The target is a YciI family protein from Nocardia. Its site takes in a loop near the N-terminus, the helix that follows, and a second, glycine-rich loop with the strand leading into it. The binder is an antibody Fv.

Target sequence: MAYFVLKFVPHRPDFPADLSAAESSVMNEHFAYWQKCLQDRIAVVYGPVGDPGGVWGLAVVEVGTLADAHALRDRDPVVVGDLGVTEVYPMLNALVR

Starting design: VH: EVKLLESGPGLVQPSQTLSLTCTVSGFSVTKYALSWVRQPPGKGLEWIAAIHSPEDKDYNSALKSRLSINRDTSKSQVFLKMNSLQTEDTAIYFCTRAGSGAPFAYWGPGTMVTVSS VL: DIQMTQSPPSLSASLGDKVTITCQASQDVFALLAWYQQKPGKAPRQLIRYAFMLDLGTPSRFSGSGSGRDFSFSISNVASEDIASYYCLQHQPGPTFGAGTKLEIK

Residues are numbered sequentially along each chain, not by an antibody convention. All structures and changes in binding described here are computational predictions, not experimental observations.

At the start, which serves as the first lead, heavy-chain H52, D58 and S100 hydrogen-bond to target D18, A21 and D14, respectively. Light-chain L32, Y50 and H91 and heavy-chain P103 gather around target P16 and A17, while light-chain P93 lies against the beginning of the helix. Light-chain Y50 and M53 reach the second loop at target V55 and G50, and light-chain F30 meets target F31.

The first variant carries heavy-chain G99→Y in CDR-H3, and the modelled interface deteriorates sharply. The glycine only grazes target D14, and with tyrosine the complex has no reliable predicted arrangement. There are no new contacts to interpret, though a large ring may not fit this part of the CDR. Glycine stays.

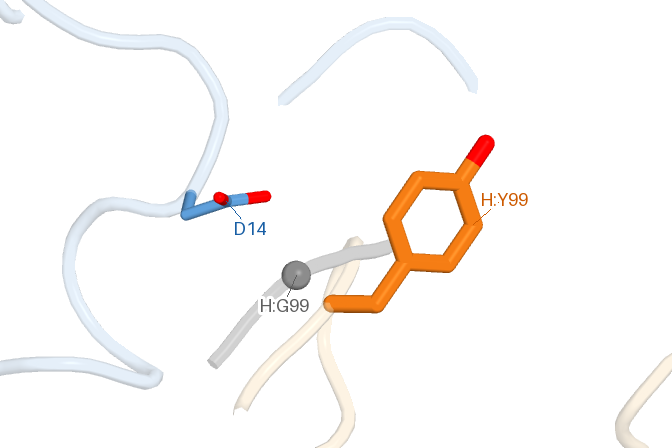
Heavy-chain G99→Y near target D14, with the old side chain gray, the new one orange and target residues blue. In every panel, a dashed line is a polar contact in that particular model; the text goes by what most predictions agree on, which may be fewer bonds.

Light-chain M53→Y in CDR-L2, with H91→W and P93→S in CDR-L3, leaves the modelled interface about level. Y53 loosens the packing on target G50, and S93 gives up proline's fit against L19, S20, A21 and S24. W91 still rests on target A17 but shifts its hydrogen bond to the P16 backbone. New bonds from light-chain Q92 to target S24 and N28 may help offset the losses. The starting design remains the lead.

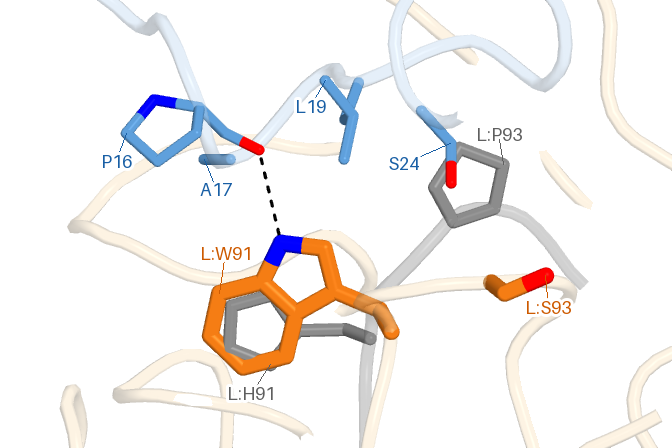
Light-chain P93→S and H91→W with target P16, A17, L19 and S24, the old binder overlaid on the new pose.

With heavy-chain Y32→H in CDR-H1, the modelled interface improves. Tyrosine hardly reaches target D14, whereas histidine hydrogen-bonds to it, probably because the smaller ring places a donor better for this acidic residue. Heavy-chain A33 also settles against target D18, although light-chain L32 and H91 lose their hold on P16 and A17. This variant becomes the current lead.

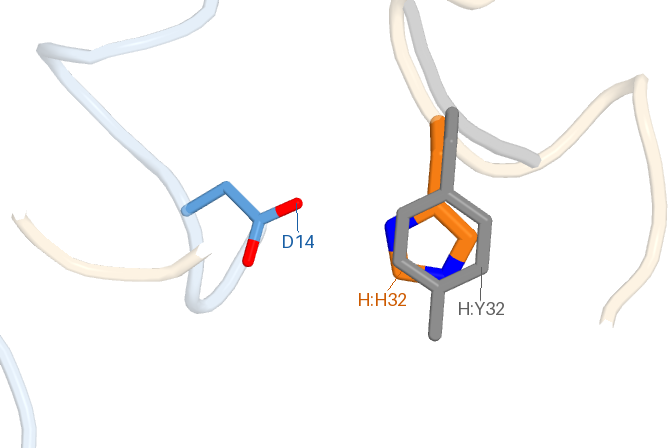
Heavy-chain Y32→H beside target D14.

Heavy-chain G99→T makes the modelled interface deteriorate. Threonine, like glycine, only brushes target D14 and A17. Elsewhere, heavy-chain D58 gains packing on target S20 and light-chain M53 leaves G50. Together with the tyrosine result, this suggests that CDR-H3 needs glycine's small size or backbone freedom here. The mutation is dropped.

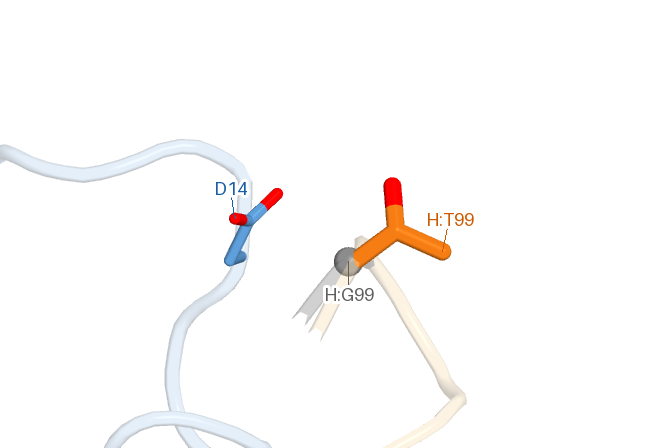
Heavy-chain G99→T beside target D14.

The next variant combines heavy-chain S100→I and G101→N in CDR-H3 with light-chain A31→F in CDR-L1, and the modelled interface improves. I100 trades serine's hydrogen bond to the target P13 backbone for packing on P13 and G53, bridging both loops while keeping its backbone bond to D14. N101 bonds to the backbone of target D51 and P52. Light-chain F31 covers target P16 and P48, where alanine has no steady contact, and light-chain H91 regains A17. Proline rings are good partners for nonpolar and aromatic side chains, but no single mutation can take the credit. All three are carried forward.

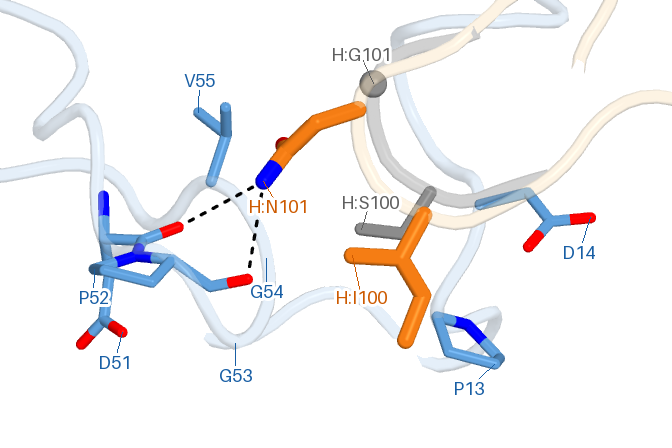
Heavy-chain S100→I and G101→N among target P13, D14 and D51 through V55.

When heavy-chain D56→E in CDR-H2 and G99→V are joined by light-chain Y50→F in CDR-L2, the modelled interface deteriorates badly. The contacts do not explain it: E56 keeps the bond to target S20 and adds bonds to the A21 and A22 backbone, F50 packs against P16 as well as V55, and V99 remains peripheral. Losing heavy-chain G99 is a plausible cause given the earlier variants, though the missing tyrosine hydroxyl could also matter. None is kept.

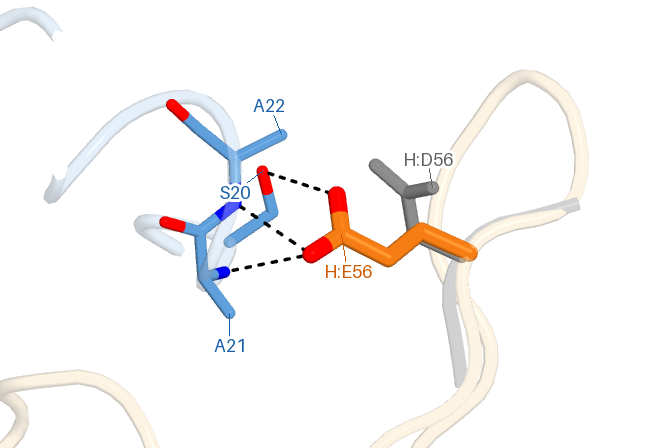
Heavy-chain D56→E with target S20, A21 and A22.

Heavy-chain N101→Q, light-chain framework R49→L and light-chain Y50→R together cause a large deterioration in the modelled interface. The longer Q101 loses asparagine's bonds to target D51 and P52, and L49 loses a faint contact with P52. R50 leaves target V55 to bond with the G50 and D51 backbone, while light-chain M53 comes off G50. The new polar contacts apparently fail to replace what is lost, and the current lead stands.

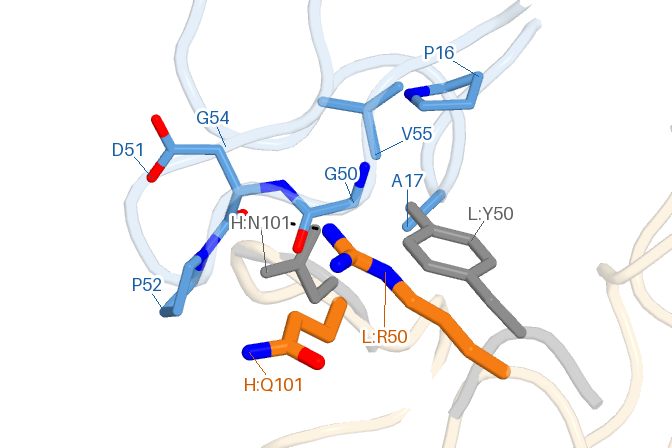
Light-chain Y50→R and heavy-chain N101→Q with target P16, A17, G50, D51, P52, G54 and V55.

Light-chain Q92→F in CDR-L3 improves the modelled interface. Glutamine merely skims target L19 and S24, but phenylalanine lies against L19, S24, M27, N28 and F31. Covering this partly hydrophobic helix face likely outweighs the contacts shed elsewhere, including the bond from heavy-chain N101 to target D51. Light-chain L32 also returns to target P16. F92 joins the current lead.

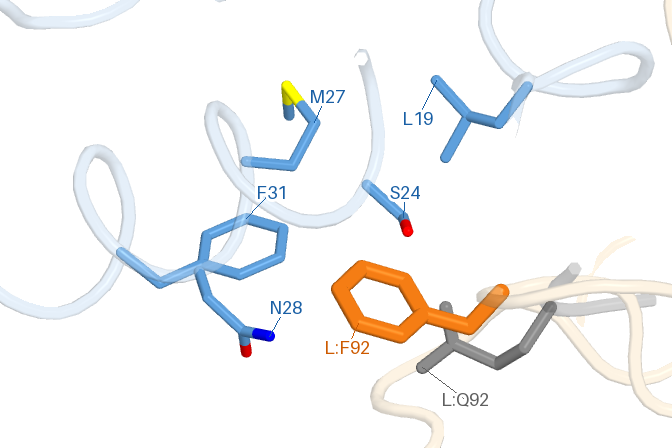
Light-chain Q92→F with target L19, S24, M27, N28 and F31.

After light-chain F30→S, F31→W and P93→E, the modelled interface is essentially unchanged. S30 still touches target F31, W31 adds V55 to the contacts with P16 and P48, and E93 leans on S24. Light-chain F92 gains a backbone bond to target S24 but loses packing there and on L19. The exchanges seem to cancel, and the variant is set aside.

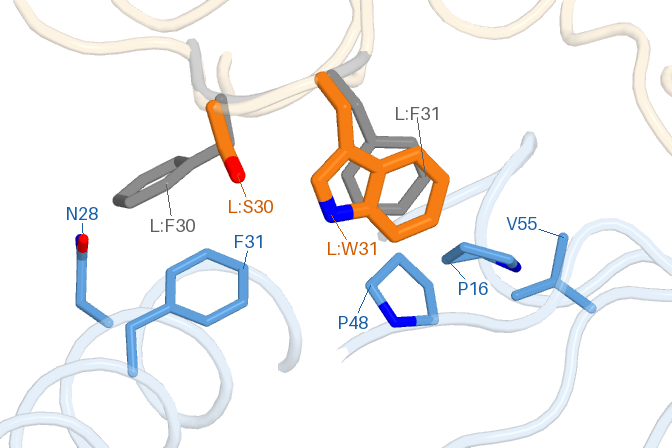
Light-chain F31→W and F30→S with target P16, N28, F31, P48 and V55.

Light-chain Y50→R is then tested alone, and the modelled interface deteriorates steeply. Arginine scarcely meets target V55, against which tyrosine packs. Heavy-chain I100 and N101 and light-chain M53 also lose their contacts with target G53, P52 and G50, respectively. A flexible, charged side chain appears to suit this nonpolar spot poorly and to unsettle the hold on the whole second loop. Tyrosine stays.

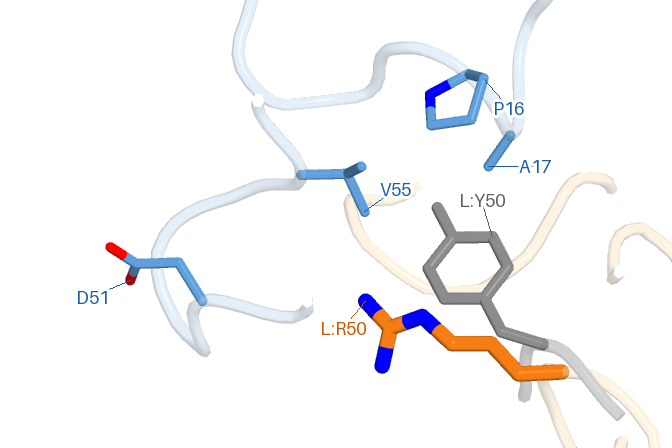
Light-chain Y50→R with target P16, A17, D51 and V55.

With light-chain Y50→I, the modelled interface deteriorates, though less than with arginine. Isoleucine keeps target V55 and adds G50. Heavy-chain N101 shifts its bonding from target P52 to D51 and V55, and heavy-chain P103 comes away from A17. The contacts give no clear reason for the decline, but hydrophobicity alone seems not to substitute for tyrosine. The current lead is retained.

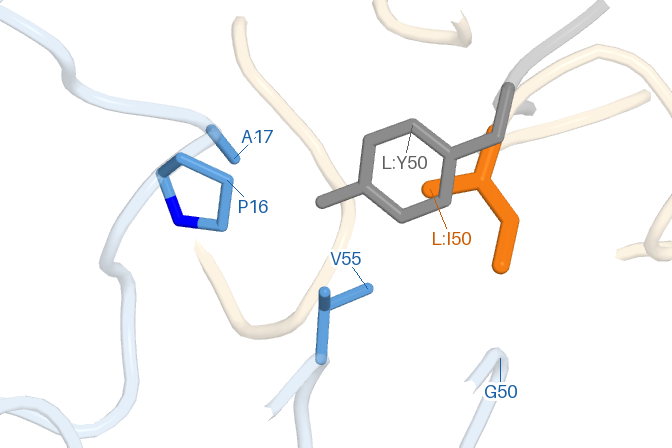
Light-chain Y50→I with target P16, A17, G50 and V55.

A variant with heavy-chain I100→F and P103→N plus light-chain L32→I shows a severe deterioration of the modelled interface. F100 sits on target P52, G53 and G54, abandoning P13 and the backbone bond to D14. N103 loses proline's packing on target A17, and both light-chain I32 and F31 are off P16. All three mutations take contacts from the first loop, which may explain the result, although their shares cannot be separated. They are discarded.

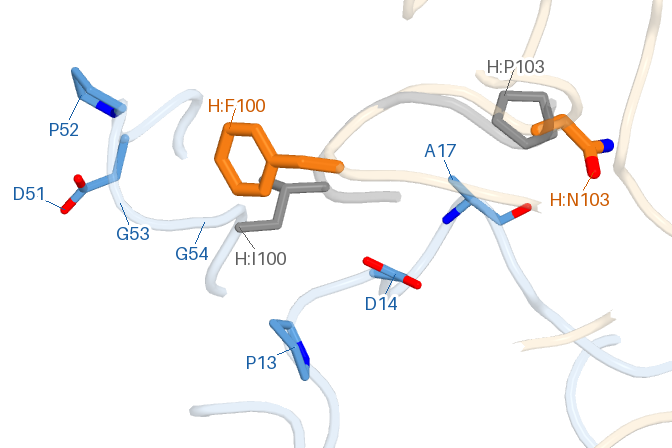
Heavy-chain I100→F and P103→N with target P13, D14, A17 and D51 through G54.

Combining heavy-chain A98→G in CDR-H3 with light-chain F31→Y and Y50→N makes the modelled interface deteriorate. Heavy-chain position 98 has little contact either way. Y31 keeps target P48 but loses P16, the small polar N50 hardly reaches V55, and heavy-chain N101 no longer bonds to P52. Thinner cover over target P16 and V55 is a reasonable explanation, and the current lead stays.

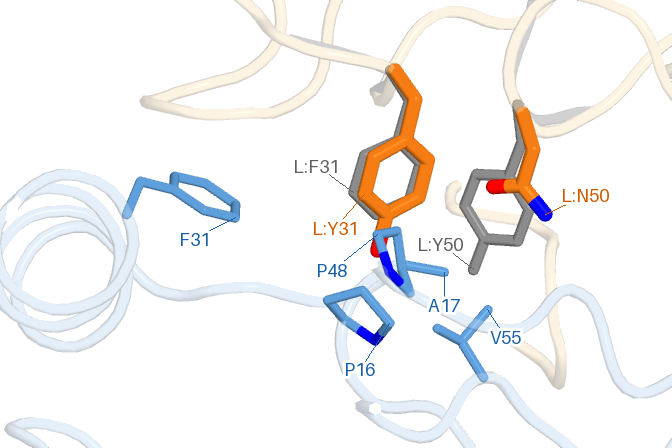
Light-chain F31→Y and Y50→N with target P16, A17, F31, P48 and V55.

Under heavy-chain D56→S and P103→R with light-chain F30→Y, the modelled interface holds about steady. S56 drops the hydrogen bond to target S20, R103 only grazes A17 and D18, and Y30 preserves the packing on target F31. This suggests that neither lost contact is indispensable in this setting. The mutations are not adopted.

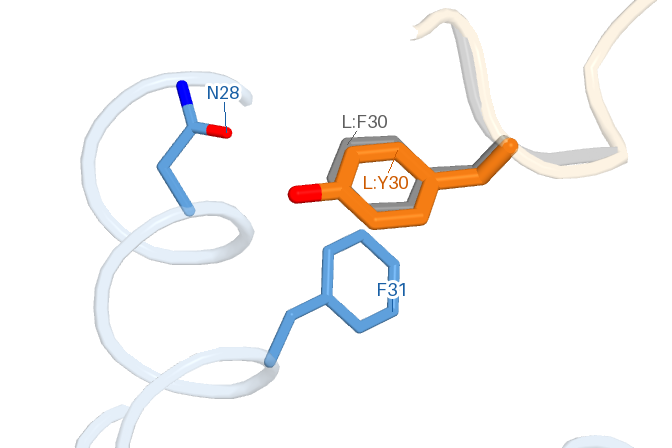
Light-chain F30→Y, from the combined variant, with target N28 and F31.

On its own, light-chain F30→Y makes no appreciable difference to the modelled interface. The ring still meets target F31, and tyrosine adds a hydrogen bond to N28. Such a bond may do little more than replace bonds to water. The current lead keeps phenylalanine.

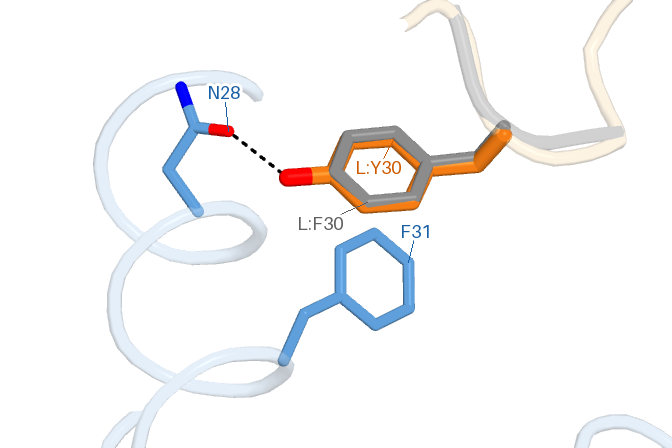
Light-chain F30→Y alone, with target N28 and F31.

Heavy-chain D56→N and N101→G come with light-chain P93→H, and the modelled interface improves. N56 loses the bond to target S20, and the restored G101 loses the one to P52. H93 packs against target S24, which proline only brushes in the current lead. Light-chain F92 gains a backbone bond to target S24 while releasing M27 and F31. A closer fit at S24 may help, but with so many losses the contacts do not fully explain the gain, and no mutation is isolated. All three are kept.

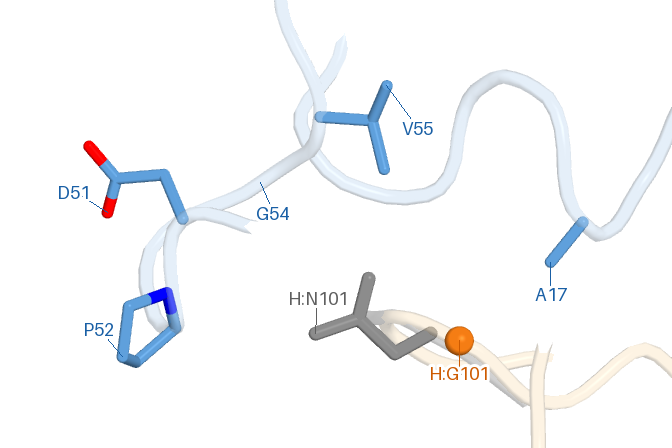
Heavy-chain N101→G with target A17, D51, P52, G54 and V55.

With heavy-chain D58→F in CDR-H2 and light-chain F30→V and F92→N, the modelled interface deteriorates drastically, and the binder can no longer be placed with confidence. In the current lead, heavy-chain D58 packs against target S20 and A21 and bonds to the A21 backbone, light-chain F30 meets target F31, and light-chain F92 holds S24 and N28. Changing all three probably undermines the grip along the helix, so the variant is rejected.

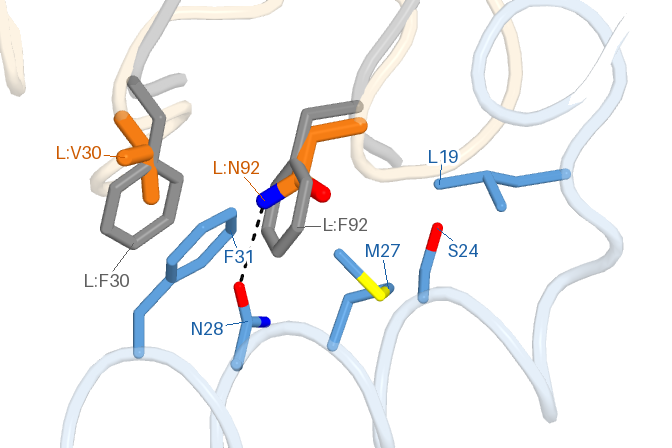
Light-chain F92→N and F30→V with target L19, S24, M27, N28 and F31.

The best design overall carries heavy-chain Y32→H, D56→N and S100→I, and light-chain A31→F, Q92→F and P93→H. Its modelled interface is confidently predicted and greatly improved over the start.

Final design: VH: EVKLLESGPGLVQPSQTLSLTCTVSGFSVTKHALSWVRQPPGKGLEWIAAIHSPENKDYNSALKSRLSINRDTSKSQVFLKMNSLQTEDTAIYFCTRAGIGAPFAYWGPGTMVTVSS VL: DIQMTQSPPSLSASLGDKVTITCQASQDVFFLLAWYQQKPGKAPRQLIRYAFMLDLGTPSRFSGSGSGRDFSFSISNVASEDIASYYCLQHFHGPTFGAGTKLEIK

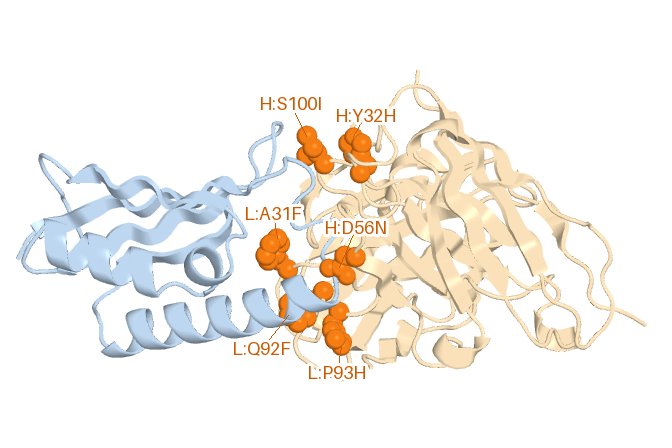
The final complex, with the target pale blue, the binder pale orange and side chains that differ from the start as orange spheres.

The predictions favor a binder that holds both target loops and the helix together. The clearest gains come from histidine at heavy-chain 32, hydrogen-bonding to target D14, and phenylalanine at light-chain 92, lying on the helix at S24 and N28. Tyrosine is favored at light-chain 50, over target P16 and V55. Support is less direct, coming from combined mutations, for isoleucine at heavy-chain 100 between target P13 and G53, an aromatic ring at light-chain 31 on P16 and P48, and histidine at light-chain 93 on S24. Polar heavy-chain H52 and D58 and light-chain H91 supply bonds to the target backbone, though none is tested alone. Light-chain 30 and heavy-chain 56 appear more tolerant.

The predictions argue against replacing heavy-chain G99 with anything larger, putting a charged or aliphatic residue at light-chain 50, or stripping several contacts at once from the first loop or the helix. Extra hydrogen bonds do not reliably improve predicted binding, so the favored course is to preserve the nonpolar cover on target P13, P16, P48 and V55 and add polar contacts around it.